Mutations in a nanobody designed against a putative bacterial 3-methyladenine DNA glycosylase

The target was a putative bacterial 3-methyladenine DNA glycosylase: MILDKNFFQKDVVTLAKSLLGKVLCRKIDNFILKARIIETEAYSKSEPASHSSLGYSLNRAAMFMEAGTIYMYHSRAGASFNISALGYGDAVLVKSGICFLDNDYNTLAFIQQINKKNGKLRDIHYLASGQTLLCKSLMIERMLWDKKSFNGELYIENIGYIPENILISSRLGIPKGRDNALLPYRYIDKEFLKYATKGRCKFY

The starting nanobody, numbered sequentially along its chain, was: EVQLVESGGGVVQPGGSLRLSCVASRILVRDNVMAWYRQTPGNQRDWLATILISGVLTYADSVKGRFTVSRDNAKNTVYLQMNSLRPEDTALYYCRDYNDNYWGQGTLVTVSS

This is the structural model for those sequences.
């Protein structure tokens, strides 16, 4: 069942947890490229690590639109895929997914073959491990999707899967010593922990 | 930079055949996922057929059974064999490289009685 706009009318922490086990779907030609969401991070307006803590700007406009608006930005590492939550300025980063459970054989082969690195196929288990590779594997381009709503070309499915155990940690990549560095805002489906991103964090 | 050059378009009567060619440079067609699209004025590009690196072929329902995609790795070329052409096949035909997201300039096919 495709998620509607009412699903996203949640505070950022609740939204980040609720997205685990949902399937992000990108329609490309005759393919529907799928990643089951296994790792999310919450970003609140009231913290220094959040882009929205700098206030409104055209580059951050998506975070101040209605909940369920796609926010993408491009850093040195590449693109990231975020979804605005209830309460202007809050967003969830979709950090990792897995492709190997929810794609048919031909679709999985397509994802793997378009995402070669240095002439080599990537391991099918890690095709969407990390925010940049998730965007690349699902062919989600910032210029097309930033500030957009979900539609028939890019959507999220509820397939009835609910994570049995959710791990909670601090977020990756926040400089040590920042006031928000230990906030419990990273969520992982424990069953798929080995496919999530790695890095310095504290589990709670 | 990648370049894709389509050729083989022209005017043909309904029921006729054409073979389109897409010659690639700066990439190897054997190492990339390649596809054919077409476009009529005022419309989005329509996907027609894809050839995976593995050689697996997929087709849009509108052309299945009439169009065949193939490649010749020695000539670094992808082909679209179009049979049983209909007036609605009139369009500008494009070759695409998914891995680097490059498009050719297109070759015009006109099917008219």
């Amino acid at each position: 069942m495709i998620l509607d706009k009412n699903f996203f009318q949640k505070d950022v922490v609740t939204l980040a947890k609720s997205l685990l086990g949902k399937v992000l779907c990108r329609k490309i030609d005759n393919f529907i490229l799928k990643a089951r969401i296994i790792e999310t991070e919450a970003y609140s307006k009231s913290e220094p690590a959040s882009h929205s803590s700098l206030g409104y700007s055209l580059n951050r406009a998506a975070m101040f639109m209605e909940a369920g608006t796609i926010y993408m930005y491009h850093s040195r590492a590449g693109a990231s895929f975020n979804i605005s939550a209830l309460g202007y300025g809050d967003a969830v980063l979709v950090k990792s997914g897995i492709c190997f459970l929810d794609n048919d054989y031909n679709t999985l082969a397509f994802i793997q073959q378009i995402n070669k690195k240095n002439g080599k196929l990537r391991d099918i288990h890690y095709l969407a491990s990390g925010q940049t590779l998730l965007c690349k594997s699902l062919m989600i381009e910032r210029m097309l999707w930033d500030k957009k709503s979900f539609n028939g070309e890019l959507y999220i499915e509820n397939i009835g899967y609910i994570p049995e155990n959710i791990l909670i940690s601090s977020r990756l990549g926040i400089p040590k010593g920042r006031d928000n560095a230990l906030l419990p805002y990273r969520y992982i489906d424990k069953e798929f922990l080995k496919y999530a991103t790695k890095g310095r964090c504290k589990f709670y | 930079e990648v370049q894709l050059v389509e050729s083989g378009g022209g005017v043909v009567q309904p029921g006729g055949s054409l073979r389109l060619s897409c010659v690639a440079s700066r990439i190897l067609v054997r190492d990339n996922v390649m596809a054919w699209y077409r476009q009529t004025p005022g419309n989005q590009r329509d996907w027609l057929a894809t050839i995976l690196i593995s050689g697996v072929l997929t087709y849009a329902d509108s052309v299945k059974g009439r169009f065949t995609v193939s490649r010749d790795n020695a000539k670094n070329t992808v082909y679209l064999q179009m049979n049983s052409l209909r007036p609605e096949d009139t369009a500008l035909y494009y070759c695409r490289d998914y891995n680097d997201n490059y498009w050719g300039q297109g070759t015009l096919v006109t099917v008219s009685s």

All structures and outcomes came from computational prediction, and none was measured.

Step 1 combined I53V in CDR2 with Y98N in CDR3. I53 had lain against target Q113 and K116, while Y98 had hydrogen-bonded to target D29 and contacted F110 and M139. The variant was predicted to bind far less strongly than the starting design. It could not be placed reliably, possibly because asparagine cannot cover a hydrophobic patch as tyrosine does.

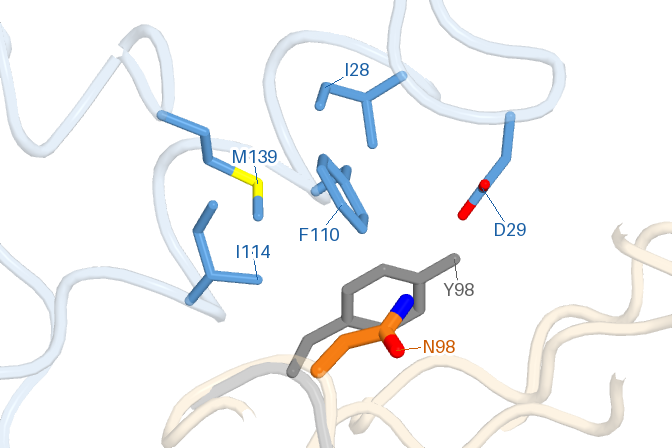
Y98N, overlaid on the earlier pose, with the old side chain gray, the new one orange, and target I28, D29, F110, I114 and M139 blue. Here and below, any dashes link polar atoms that lie close in one sampled model; some don't hold up in repeat predictions, and the text doesn't count them.

Step 2 introduced V33L, I53K, R96H and Y98A. Alongside the I53 and Y98 contacts, V33 in CDR1 had rested on target F110, Q113 and I114, and R96 in CDR3 had grazed target M139. Binding was expected to be greatly diminished. No dependable pose emerged, and losing the aromatic ring was only one possible cause.

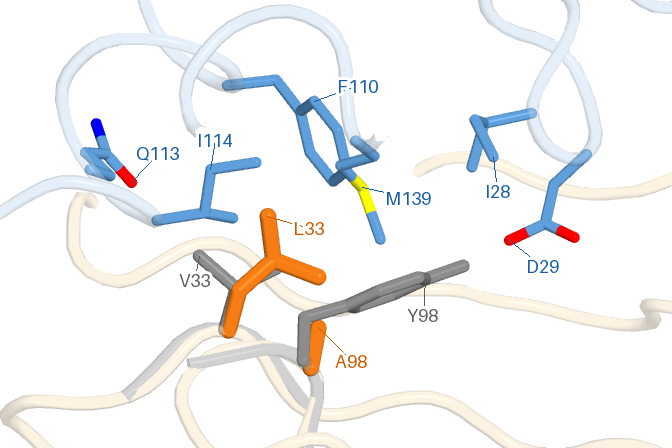
Y98A and V33L, overlaid on the earlier pose, with target I28, D29, F110, Q113, I114 and M139.

Step 3 paired D31E with R96Y. D31 in CDR1 had made a backbone hydrogen bond to target K116, whereas R96 was peripheral. The binder was expected to bind less tightly. Its placement was uncertain, leaving the decline unexplained.

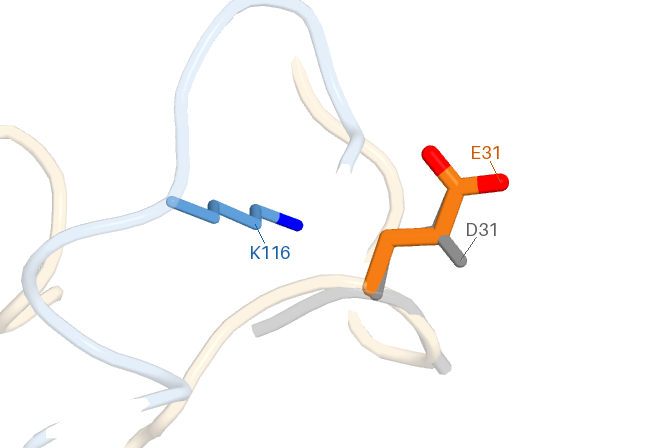
D31E with target K116.

Step 4 made D31Y and L52V, changing the partner of target K116 and a CDR2 leucine resting on target F110. The prediction was for a much worse binder. No credible complex formed, and the shorter valine may have failed to reach F110, although the bulky tyrosine could equally have interfered.

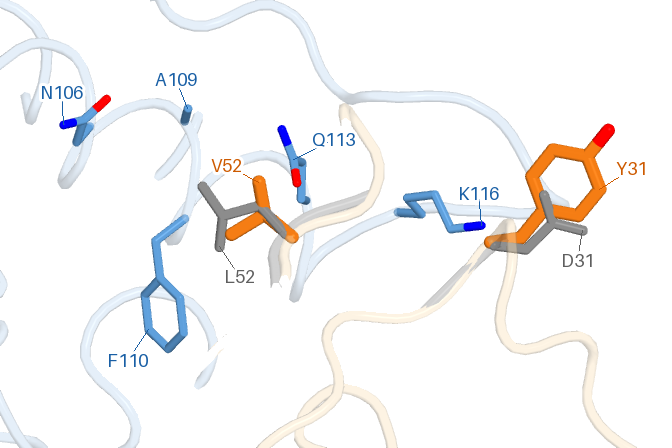
D31Y and L52V, overlaid on the earlier pose, with target N106, A109, F110, Q113 and K116.

Step 5 combined V33L, L52K, T58S and Y98L. V33, L52 and Y98 had all contacted target F110, and T58 in CDR2 had brushed target N30 and F31. With these in place, modelled binding was far worse. The pose was unresolved, plausibly because the hydrophobic cluster around F110 was reshaped and given a charge.

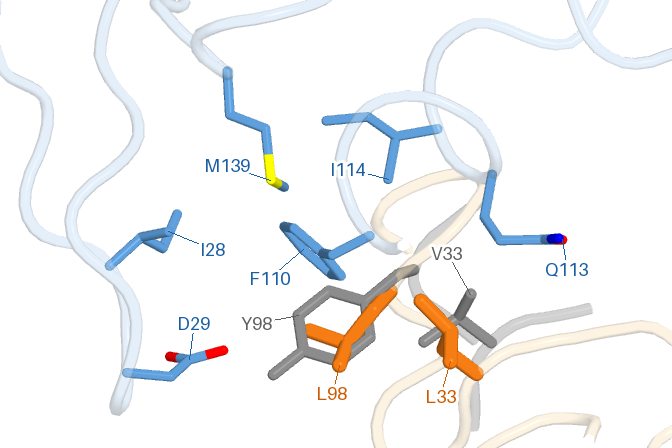
Y98L and V33L with target I28, D29, F110, Q113, I114 and M139.

Step 6 applied V29I, S54D, D100E and N101Q, still to the starting design. Only S54 in CDR2 had steadily touched the target, lightly, at Q113. The changes helped predicted binding, and the variant became the running best. D54 hydrogen-bonded to target Q113, Q101 grazed target M139 and E141, and framework W47 gained a hydrogen bond to target D29. Aspartate is a good acceptor for a glutamine amide, but its contribution was not isolated.

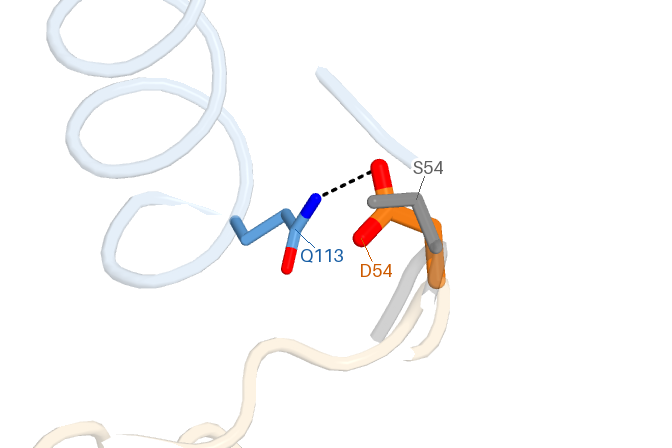
S54D with target Q113.

Step 7 introduced D31W, I53S, Y98M and N99T. The old residues had hydrogen-bonded to target K116, Q113, D29 and the Q113 backbone, respectively. In the prediction, the variant bound far less strongly than the running best. It had no reliable pose, perhaps because several anchors changed together.

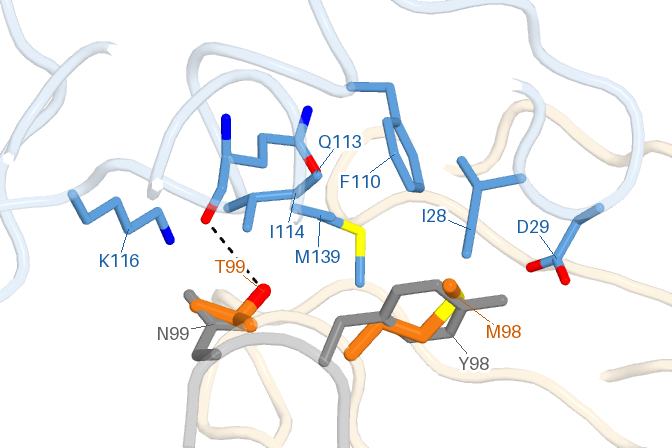
Y98M and N99T with target I28, D29, F110, Q113, I114, K116 and M139.

Step 8 tested R30K, at a CDR1 position without persistent target contact. Binding was expected to be essentially unaltered, and the mutation was not kept. K30 also stayed clear of the target, consistent with a charge-preserving swap outside the interface.

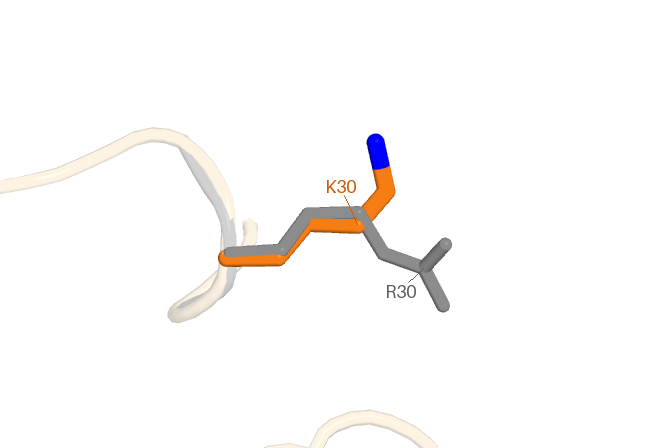
R30K, with no target residue near enough to draw.

Step 9 combined I53E, T58I, Y98H and N99D. I53 and N99 had held target Q113, T58 had skimmed target N30 and F31, and Y98 had spanned target D29, F110 and M139. The binder was expected to bind far less tightly. No pose was trustworthy, and the cost of burying two new carboxylates may have contributed.

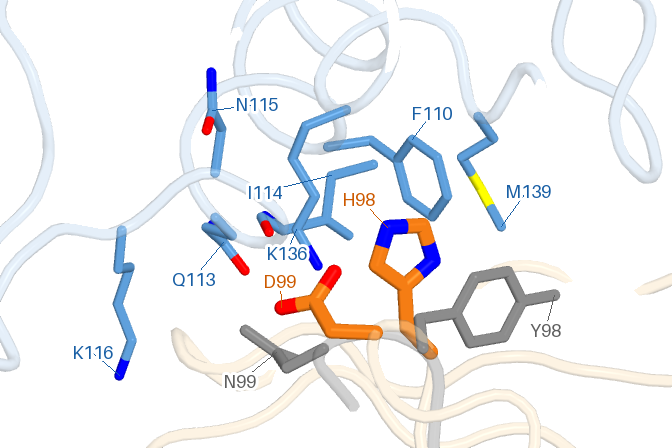
Y98H and N99D, overlaid on the earlier pose, with target F110, Q113, I114, N115, K116, K136 and M139.

Step 10 paired R30K with T50S. R30 had no lasting contact, and T50 in CDR2 had only just reached target D29. The prediction was for a much better binder, and both mutations were carried forward. S50 hydrogen-bonded to target D29, D54 engaged target Q113 more closely, and T58 settled against target N30, although V33 lost target F110. Since R30K alone had been neutral, T50S probably drove the gain, perhaps because removing the methyl group let the hydroxyl turn toward the carboxylate.

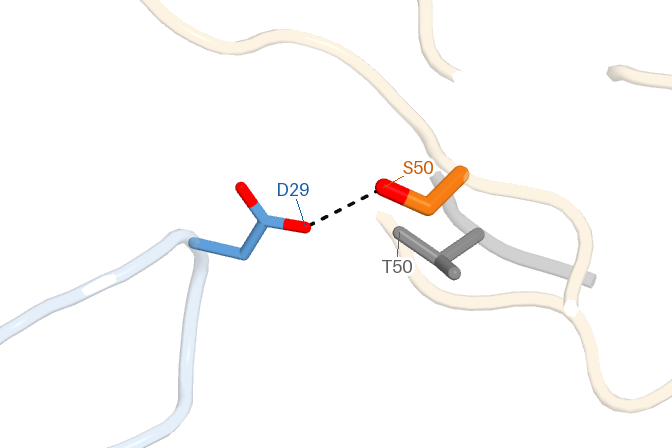
T50S with target D29.

Step 11 made N99L in CDR3. N99 had hydrogen-bonded to the backbone of target Q113 and leaned on I114. With leucine in place, modelled binding was far worse. The binder could no longer be positioned confidently. Leucine is similar in size but lacks the amide, suggesting that the hydrogen bond mattered.

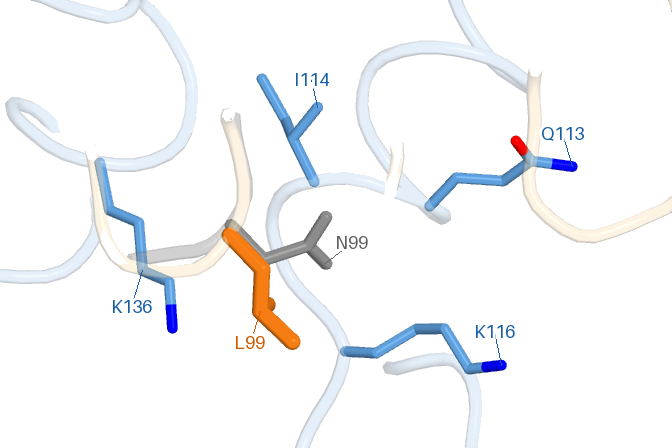
N99L with target Q113, I114, K116 and K136.

Step 12 introduced D31R, I53F, T58L and Y98F. D31 had by now formed a salt bridge with target K116, I53 had contacted target Q113, T58 had met target N30 and F31, and Y98 had bonded to target D29. The changes severely hurt predicted binding. No convincing pose remained, with repulsion from K116 and loss of the tyrosine hydroxyl both possible causes.

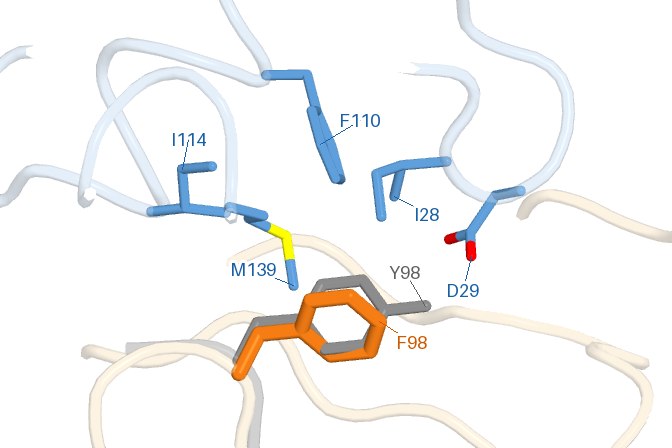
Y98F, overlaid on the earlier pose, with target I28, D29, F110, I114 and M139.

Step 13 combined D31E, V33A, D54H and N99V. D31 had paired with target K116, and the other three had surrounded target Q113. The variant was predicted to bind far less strongly than the running best. E31 had a backbone hydrogen bond in place of the salt bridge, A33 met target F110, H54 grazed target Y105 and A109, and V99 merely brushed target Q113 and I114. W47 and S50 lost their hydrogen bonds to target D29, and I53 its bond to target Q113. New contacts elsewhere, such as V56 with target N106, suggested a shifted interface that could not compensate.

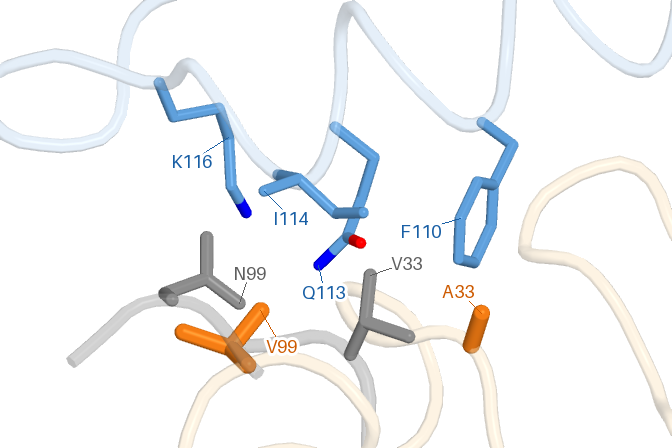
N99V and V33A with target F110, Q113, I114 and K116.

Step 14 made D31N, I53F, D54Y and N99D, replacing the salt-bridge partner of target K116 and three residues hydrogen-bonded to target Q113. Binding was expected to be sharply diminished. The pose was indeterminate, possibly because two aromatic rings crowded Q113 and aspartate could not donate a hydrogen bond to its backbone.

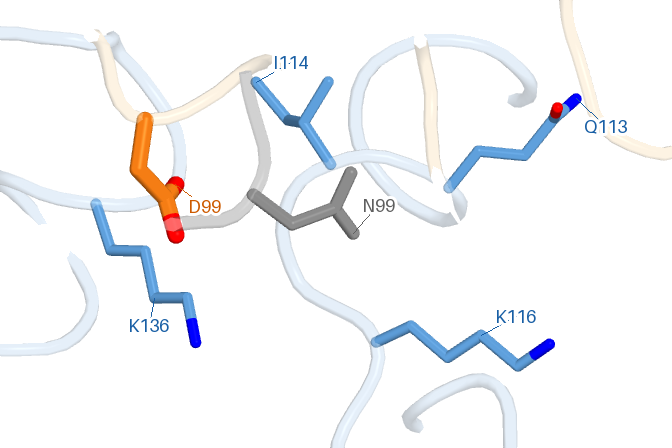
N99D, overlaid on the earlier pose, with target Q113, I114, K116 and K136.

Step 15 tested T58N, where threonine had sat against target N30 and F31. The binder was expected to bind more tightly and became the running best. N58 touched the same residues only lightly, so these contacts did not explain the gain.

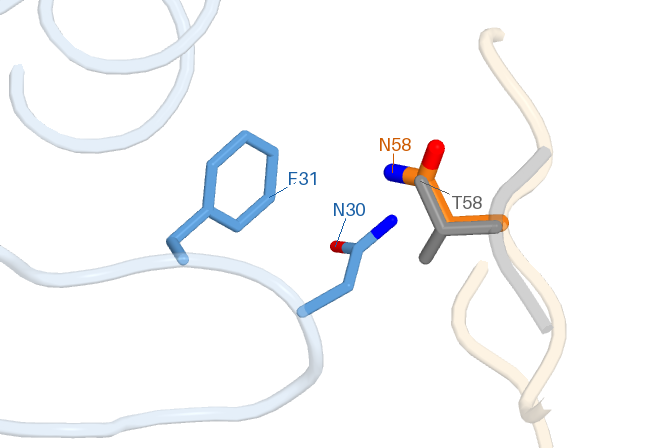
T58N with target N30 and F31.

Step 16 combined V56T, N58T, E100K and Q101N. In CDR2, V56 had no stable contact and N58 had brushed target N30 and F31. In CDR3, E100 had grazed target K136 and Q101 had rested on target E141. The prediction was for a worse binder. T58 regained its packing, T56 and K100 made no steady contact, and N101 scarcely reached E141. Framework Y37 gained a hydrogen bond to target D29, but Y98 lost target I28 and N99 lost a bond to the target I114 backbone. Undoing step 15 probably contributed, as may charge repulsion near K136.

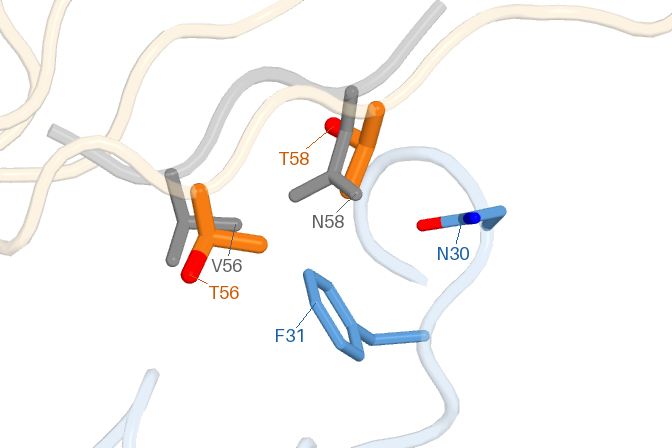
N58T and V56T with target N30 and F31.

Step 17 introduced V33S, L52M, I53V and D54S. All four old residues had pressed against target Q113, with I53 and D54 also hydrogen-bonding to it. With these mutations, modelled binding was far worse. No reliable placement was found, plausibly because the enclosure around Q113 had loosened.

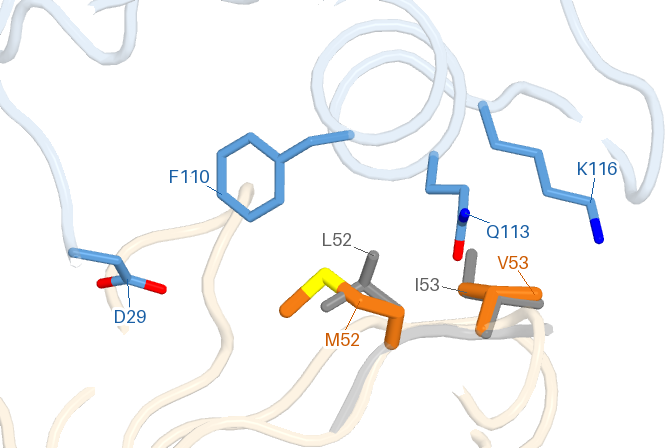
L52M and I53V, overlaid on the earlier pose, with target D29, F110, Q113 and K116.

The best design came from step 15 and was predicted to bind far better than the start. It carried V29I, R30K, T50S, S54D, T58N, D100E and N101Q: EVQLVESGGGVVQPGGSLRLSCVASRILIKDNVMAWYRQTPGNQRDWLASILIDGVLNYADSVKGRFTVSRDNAKNTVYLQMNSLRPEDTALYYCRDYNEQYWGQGTLVTVSS

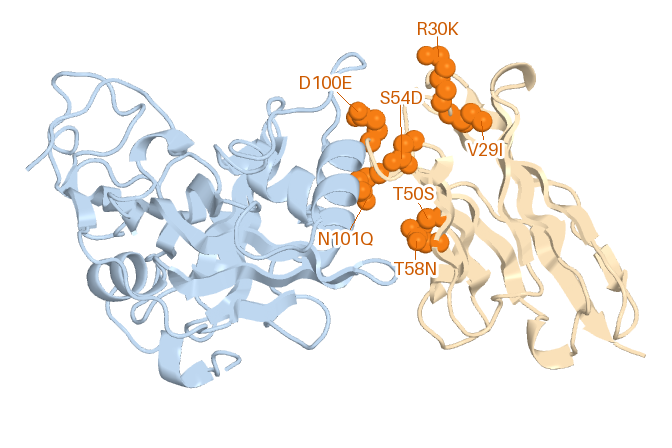
The final complex, with the target pale blue, the binder pale orange and side chains differing from the start as orange spheres.

Overall, the predictions favored a binder that gripped two polar sites and covered the hydrophobic surface around target F110, I114 and M139. At target loop residue D29, they favored hydrogen-bond donors: W47, a small S50, and Y98, whose ring also lay across that hydrophobic surface. At target helix residue Q113, they favored aliphatic V33, L52 and I53, an acceptor at D54, and an amide at N99 to reach the backbone. Asparagine was preferred to threonine at binder position 58, while position 30 accepted either arginine or lysine.

The predictions argued most directly against replacing binder N99 with the nonpolar leucine. Every variant altering binder D31, V33, L52, I53 or Y98 also fared worse, which favors leaving them intact, although those mutations always came in combination and their individual costs remain unknown.